# Nanobody designs against a CdiI immunity protein

The target is a CdiI immunity protein domain-containing protein from Pseudomonadota.

Target sequence: MVNKILTDIDSEISKPGFFDFFTGLDSDDVLDKRDAASFDDLWMQSFNDVDGLALSADDKNFLDSIREKVFKLSFRASGNSDIAGRVSDDIELISKSMLAGKSDSWPIKVLWDIYKKGGFPC

Starting nanobody: QVQLVESGGGLVQAGGSLRLSCAASGFTVSGYMMNWFRRAPGKEREFVAAISSIGGRPFYTDSVQGRFTISRDHAKNTVSLQMNSLRPEDTAVYYCAAEATRRGRRKKYWGQGTRVTVSA

Co-folded model of the target and the binder:
Amino acid sequence: MVNKILTDIDSEISKPGFFDFFTGLDSDDVLDKRDAASFDDLWMQSFNDVDGLALSADDKNFLDSIREKVFKLSFRASGNSDIAGRVSDDIELISKSMLAGKSDSWPIKVLWDIYKKGGFPC
Amino acid sequence: QVQLVESGGGLVQAGGSLRLSCAASGFTVSGYMMNWFRRAPGKEREFVAAISSIGGRPFYTDSVQGRFTISRDHAKNTVSLQMNSLRPEDTAVYYCAAEATRRGRRKKYWGQGTRVTVSA
């Protein structure tokens, strides 16, 4: 049984046009902003906070499929594999943060909420 | 100096396998998104596979999913592409590329390529 948190995330990222905001976006500019210490340090701290989270085999396999789906979708939209890798890593961090009960944490407020509004977090 | 050197290309029969290797110098592969691209005769360069800098997660274009495996060897500072069940349409020059780290300057590095020919 796959956790509803994951199936809900999959439903959101699968909506037509979810990544359309990449049209006209300067990939190098947004990647530079992501690399700034103020952003990247919080991202890494959040990742480390949930890195030890135990996932069931079903949840792990489903999360892997979501990561692959968002990579392909965001690569198609952005033309940039570095962007696509960041999106996939973001979705994993968001997913683990919600599964760990941290729905008010930085990854939700700064990453997930921005994606849902049609933007790239940076 | 940053350098990427591909090896392992060659002529192989359809259904066969090849393992490409990309040796990196001047940086540590674990800090980069490492990619394989290919350019078939008369076509544009296309994405084949990537391995993320965080978590070491692989990604593949649809046409190679389930047949190709990207991997990273930290000790040898290499990235590899295991290509199984090869088809004539996989014929191309394969390029290794490194993309900027999340914490580094934006830089994209390319190897010179290694040729793969898949005969019917």

The site is almost entirely helical. It includes acidic target residues (D28, D32, D35, D40, D82, D89), hydrophobic ones (W43, M44, F47, F71, F75) and basic ones (R67, K72, R86).

Numbering runs sequentially along each chain and follows no antibody scheme. Residues belong to the nanobody unless marked as the target's. All structures and outcomes here come from computation, and none from experiment.

## 1. S53→R/K107→R

S53→R/K107→R is predicted to be very helpful. In CDR2, S53 has no stable contact, whereas the longer, positive arginine forms a salt bridge with target D40. Position 107 in CDR3 makes no lasting contact before or after. The new bridge is the likelier cause, although neither edit is tested alone. Both carry forward into the baseline, the best design so far.

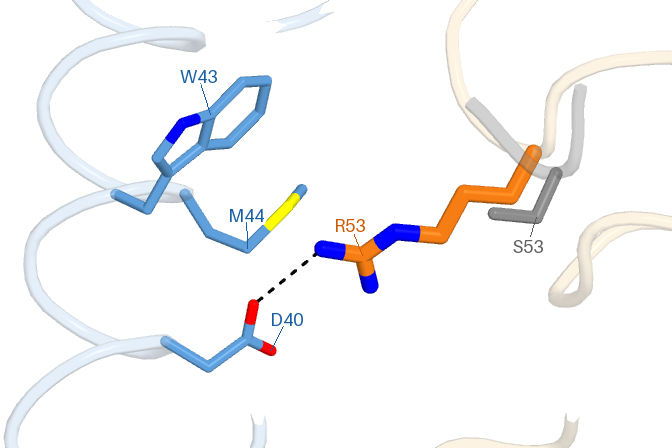
S53→R beside target D40, W43 and M44, with the old side chain gray, the new one orange and target residues blue. The close-ups each come from a single predicted structure, whose polar contacts are dashed; the description keeps to bonds found in a majority of the models.

## 2. N35→I/R53→K/F59→N

The prediction for N35→I/R53→K/F59→N is very harmful. In the baseline, N35 in CDR1 hydrogen-bonds to target S81, R53 pairs with target D40, and F59 in CDR2 rests against target R67, F71 and S88. The edited nanobody cannot be placed reliably, so its contacts are unknown. Isoleucine's side chain cannot hydrogen-bond and asparagine lacks phenylalanine's broad ring, so several losses may add up.

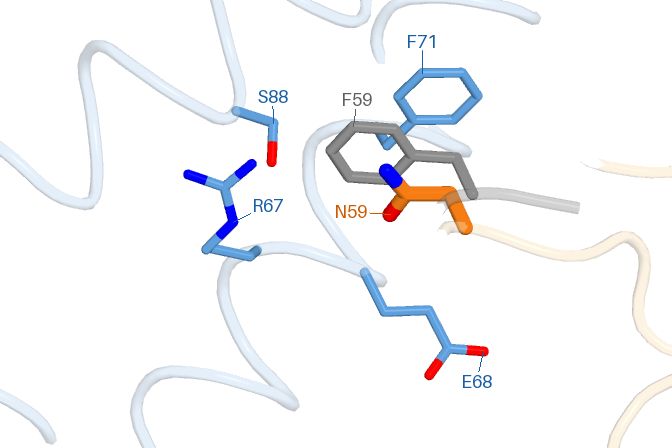
F59→N with target R67, E68, F71 and S88.

## 3. T101→S/K108→E

T101→S/K108→E, both in CDR3, is predicted to be harmful. Position 101 trades packing against target D35 for a hydrogen bond to target D32. Reversing the charge at 108 removes a salt bridge with target D82, and nearby R106 swaps target D28 for D35. A glutamate near this acidic surface is a plausible cause, but the edits are not separated.

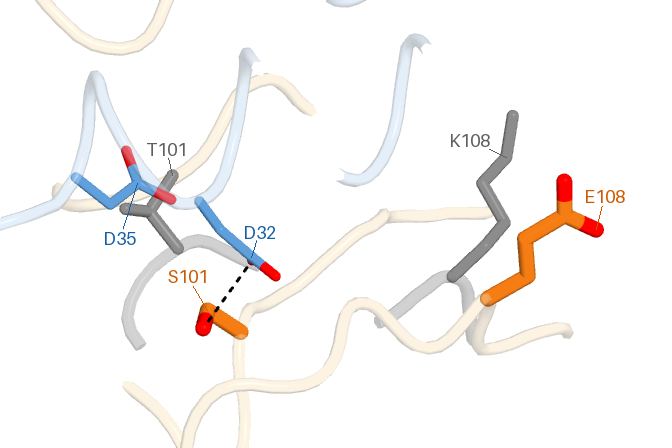
T101→S/K108→E near target D32 and D35, with the old binder laid onto the new pose.

## 4. I54→Q/R102→G/G104→P

Together, I54→Q/R102→G/G104→P are predicted to be very harmful, and no dependable complex emerges. I54 in CDR2 normally sits against target W43, M44 and F47, a hydrophobic patch that probably suits polar glutamine poorly. R102 and G104 have no persistent contacts in the baseline, though glycine and proline could change the shape of CDR3.

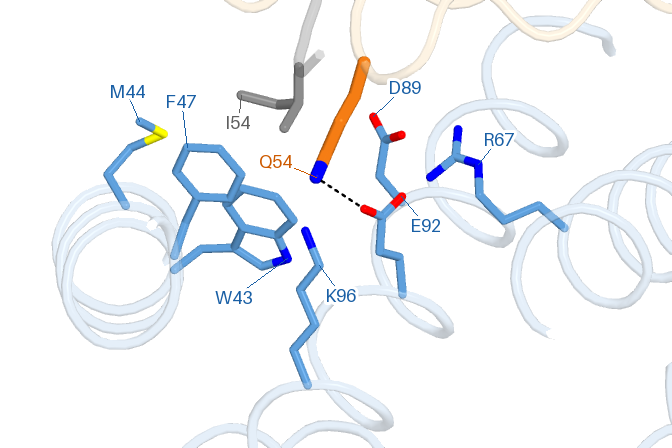
I54→Q and its surroundings, including target W43, M44 and F47.

## 5. R57→V/A100→G

R57→V/A100→G comes out as harmful in the prediction. Valine keeps this CDR2 position against target R67 and removes a positive charge close to target R67 and K96, but gives up the salt bridge to target E92. In CDR3, G100 grazes target D82, where alanine had no regular contact. Either the lost bridge or a looser loop could be responsible.

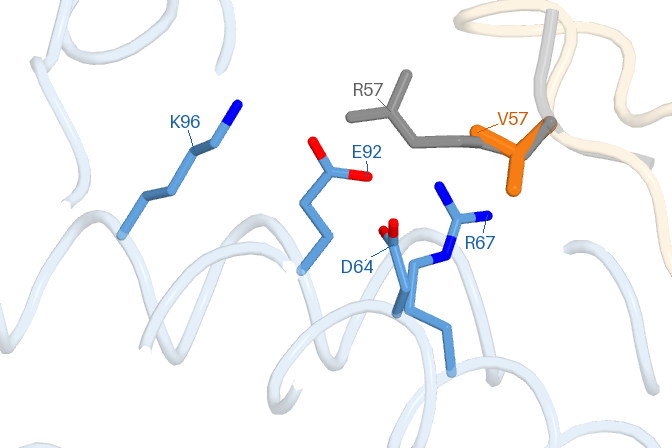
R57→V among target D64, R67, E92 and K96.

## 6. R53→S/R106→L

A strongly harmful effect is predicted for R53→S/R106→L. The edits remove the arginine that pairs with target D40 and the CDR3 arginine that lies against target L31 and bridges to target D28 and D32. The resulting placement is too uncertain to interpret. Losing positive charge opposite these aspartates is a likely explanation.

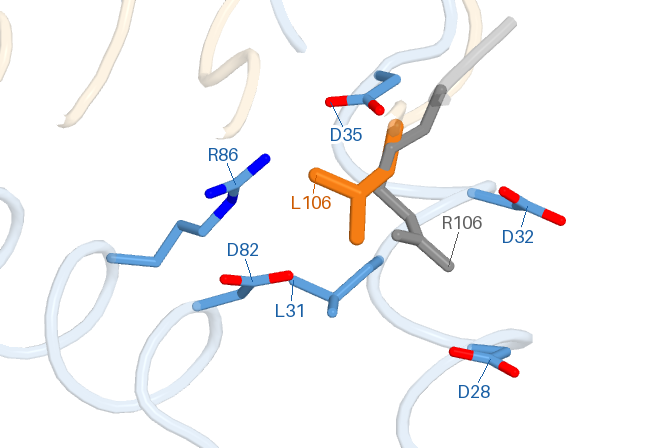
R106→L with target D28, L31, D32, D35, D82 and R86.

## 7. R57→I/E99→F/R106→P

R57→I/E99→F/R106→P is predicted to be very harmful. I57 still touches target R67 but cannot bridge to target E92. In CDR3, F99 stays against target D82, shedding both glutamate's repulsion from nearby aspartates and its bridge to target R86. Proline loses the contacts of R106, the nanobody shifts, and K108 parts from target D82. The broad loss of charge pairing probably outweighs any relief.

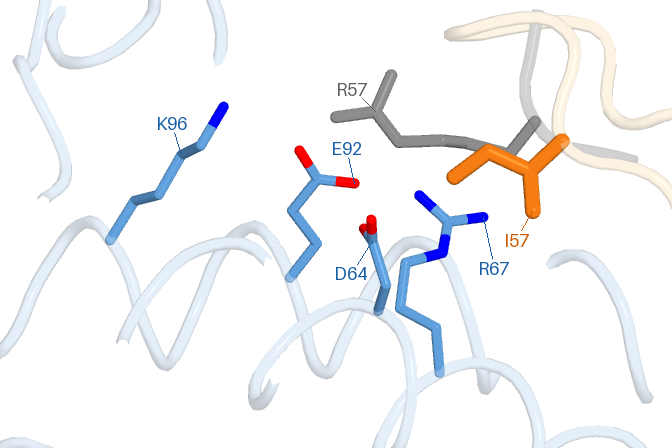
R57→I near target D64, R67, E92 and K96.

## 8. S52→G/F59→M

The CDR2 pair S52→G/F59→M is predicted to be highly harmful and leaves no trustworthy arrangement to inspect. In the baseline, S52 only brushes target R67 and D89, while F59 packs against target R67, F71 and S88. Flexible methionine may be a poor substitute for the flat ring, and glycine may loosen the loop.

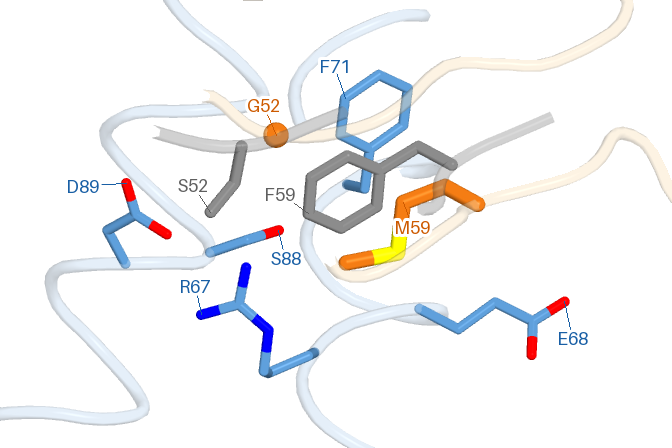
S52→G/F59→M with target R67, E68, F71, S88 and D89.

## 9. M33→L/R57→V/T101→S

M33→L/R57→V/T101→S is predicted to be very helpful and becomes the baseline. In CDR1, L33 retains methionine's contact with target S81 but not those with target F71 and G85. V57 rests on target R67 without arginine's repulsion or its bridge to target E92. S101 keeps the packing on target D35 and adds hydrogen bonds to target D32 and D35.

Elsewhere, the I54 backbone gains a hydrogen bond to target R67, F59 moves from target R67 to E68, and R106 exchanges its bridges to target D28 and D32 for a bridge to D35. The added hydrogen bonds may explain the gain, but no single edit can take the credit. R57→V and T101→S each appeared earlier in harmful combinations, so the accompanying edits seem to matter.

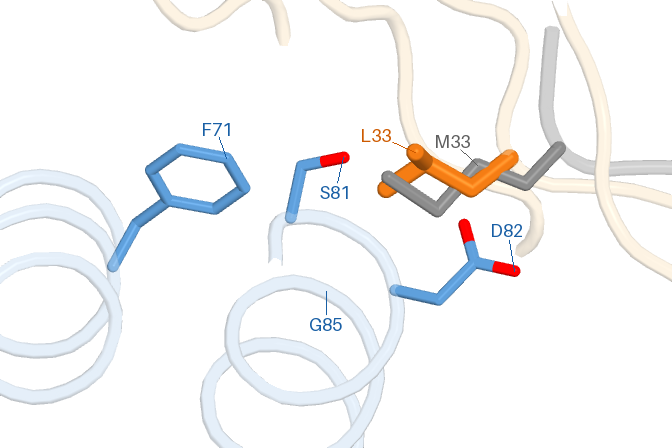
M33→L beside target F71, S81, D82 and G85.

## 10. R53→L/I54→Y/S101→R

For R53→L/I54→Y/S101→R, the predicted effect is very harmful. L53 cannot bridge to target D40, and R101 takes that partner in place of serine's hydrogen bonds. The bulkier Y54 keeps target F47 but loses target W43 and M44. The nanobody moves, and L33 and N35 leave target S81. New salt bridges from D62 and K108 apparently do not compensate.

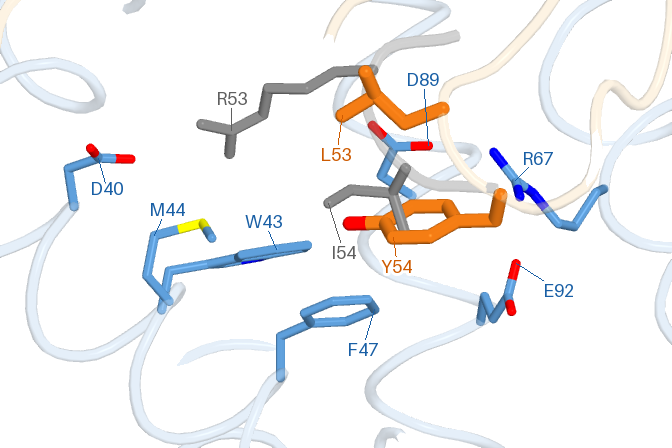
R53→L/I54→Y with target residues including D40, W43, M44 and F47.

## 11. E99→F/G104→Y

E99→F/G104→Y is predicted to be harmful. F99 remains against target D82 and removes a negative charge near target D28 and D82, while Y104 loses glycine's light touch on target D32. The cost may lie farther away, as R53 releases target D40, I54 loses target M44, and L33 leaves target S81.

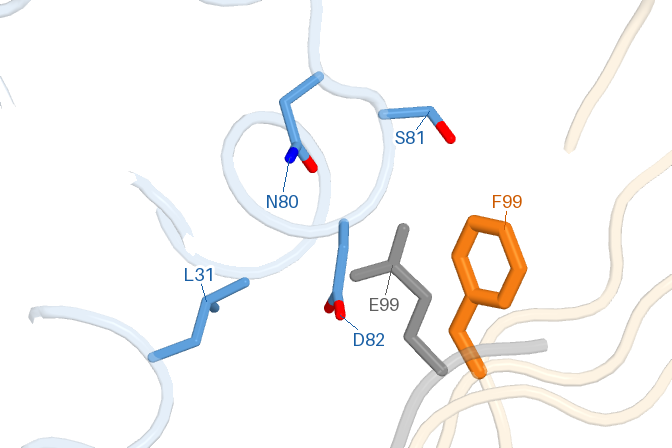
E99→F near target L31, N80, S81 and D82.

## 12. I54→P/S101→G

The combination I54→P/S101→G is predicted to be very harmful. Proline preserves packing on target W43, F47 and D89, but loses target M44 and the backbone hydrogen bond to target R67. Glycine has no hydroxyl to offer target D32 and D35. Either loss could account for the result.

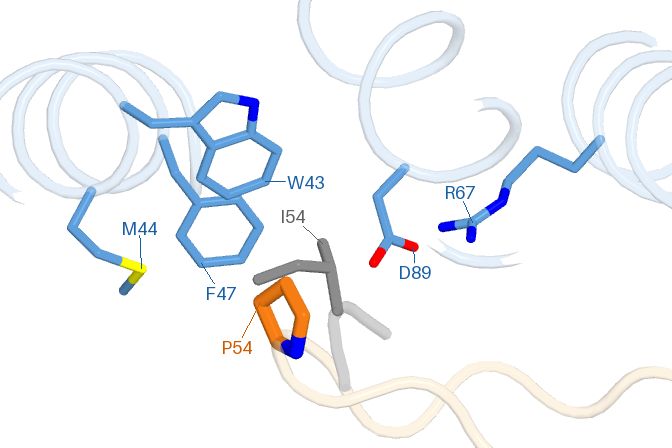
I54→P with target W43, M44, F47, R67 and D89.

## 13. E99→F/A100→G/G104→Y

E99→F/A100→G/G104→Y is predicted to be harmless, about level with the baseline, which stays. F99 and Y104 behave as in design 11, and G100 skims target D35 and R86. The nanobody shifts, R53 switches from target D40 to D89, and Q65 hydrogen-bonds to target K72. Only A100→G separates this from design 11, so it offsets the harm here, perhaps by letting the loop adjust.

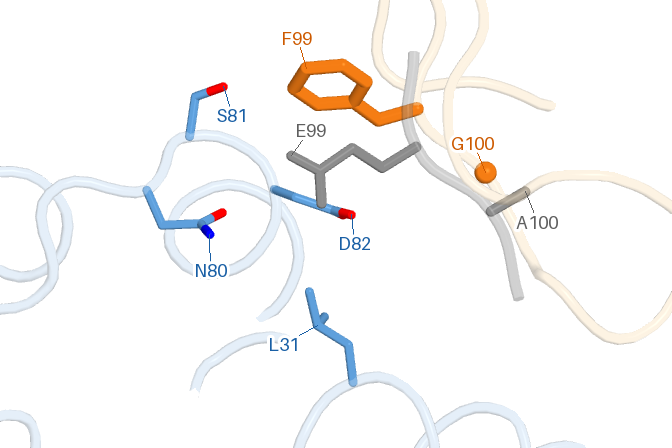
E99→F/A100→G beside target L31, N80, S81 and D82.

## 14. G104→Y/K108→E

A harmful result is predicted for G104→Y/K108→E. Tyrosine again finds no lasting partner. Position 108 loses its salt bridge to target D28 and places a negative charge near target D82, while S101 loses its hydrogen bond to target D32. Repulsion may contribute in this arrangement, though it is not isolated.

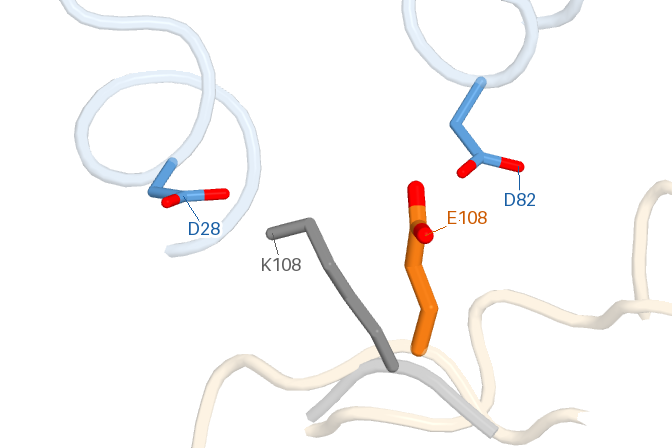
K108→E with target D28 and D82.

## 15. E99→F/A100→G/K108→E

E99→F/A100→G/K108→E is predicted to be harmless but brings no gain, so it is not kept. The bridge from position 108 to target D28 disappears, and F99 stays on target D82. As in design 13, the nanobody repositions and R53 pairs with target D89. E108 shows no close repulsion here, which may explain why it is tolerated.

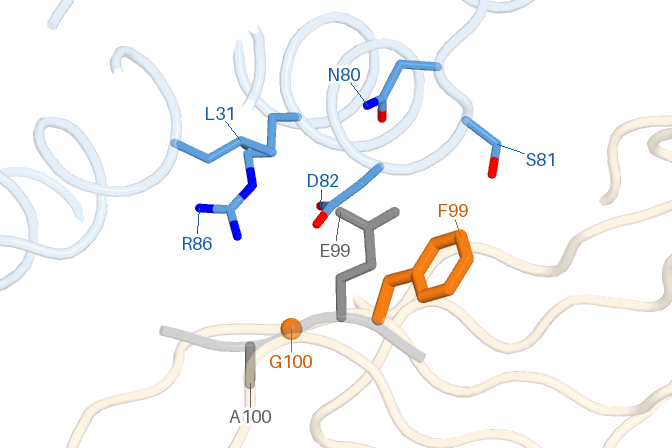
E99→F/A100→G near target L31, N80, S81, D82 and R86.

## 16. R53→K/F59→Y/G104→Q

R53→K/F59→Y/G104→Q is predicted to be very harmful. Lysine keeps the charge but not the bridge to target D40, suggesting that arginine's reach and shape matter. Y59 still packs on target E68 and F71 and hydrogen-bonds to target S88, while Q104 makes no stable contact. I54 also loses target M44, and S101 its bond to target D32. Added bridges from R106 and K108 do not rescue the design.

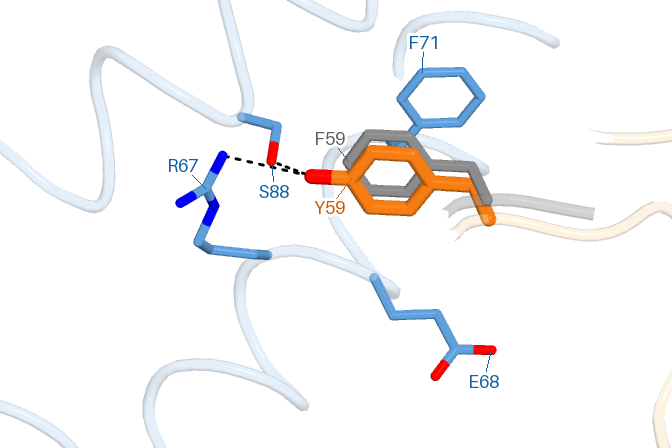
F59→Y among target R67, E68, F71 and S88.

## 17. F59→Y/S101→A/K108→S

The prediction marks F59→Y/S101→A/K108→S as strongly harmful. Tyrosine hydrogen-bonds to target R67 and S88, but the I54 backbone loses its own bond to target R67. Alanine touches target D35 without serine's hydrogen bonds, and S108 drops the bridge to target D28. These polar losses may explain the outcome, and tyrosine's share is unclear.

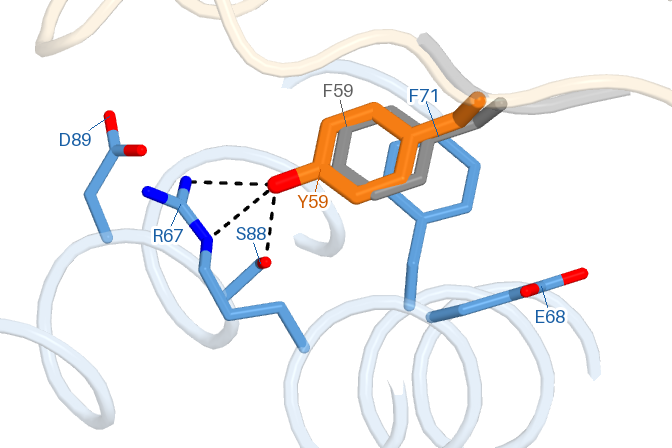
F59→Y with target R67, E68, F71, S88 and D89.

## The final design and what the target wants

Design 9 is the best overall and is predicted to be far better than the start. It carries M33→L/S53→R/R57→V/T101→S/K107→R, and its interface is modelled with confidence.

Final sequence: QVQLVESGGGLVQAGGSLRLSCAASGFTVSGYLMNWFRRAPGKEREFVAAISRIGGVPFYTDSVQGRFTISRDHAKNTVSLQMNSLRPEDTAVYYCAAEASRRGRRRKYWGQGTRVTVSA

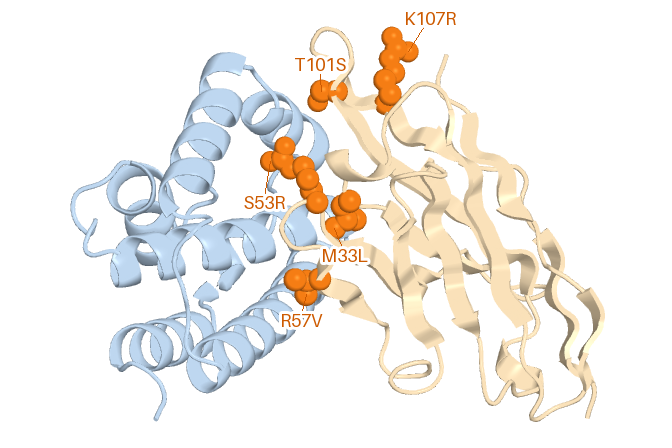
The whole final complex, with the target pale blue, the binder pale orange and side chains that differ from the start as orange spheres.

In CDR2, the predictions favor arginine at 53 to reach target D40 or D89, isoleucine at 54 on target W43, M44 and F47, and phenylalanine at 59 against target F71. Neutral V57 suits target R67 when accompanied by L33 and S101. L33 and N35 meet target S81. In the framework, F47 covers target F71 and F75, and D62 pairs with target K72, though neither position is varied.

In CDR3, the predictions favor hydrogen-bond donors and positive charge opposite the target's aspartates: a small hydroxyl side chain at 101, arginine at 106 and, less strictly, lysine at 108.

They disfavor designs that replace R53, even with lysine, disturb I54 or F59, or remove the hydroxyl at 101 or the charge at 106. Larger side chains at 104 show no benefit. Because every design combines edits, these preferences for individual positions remain inferences.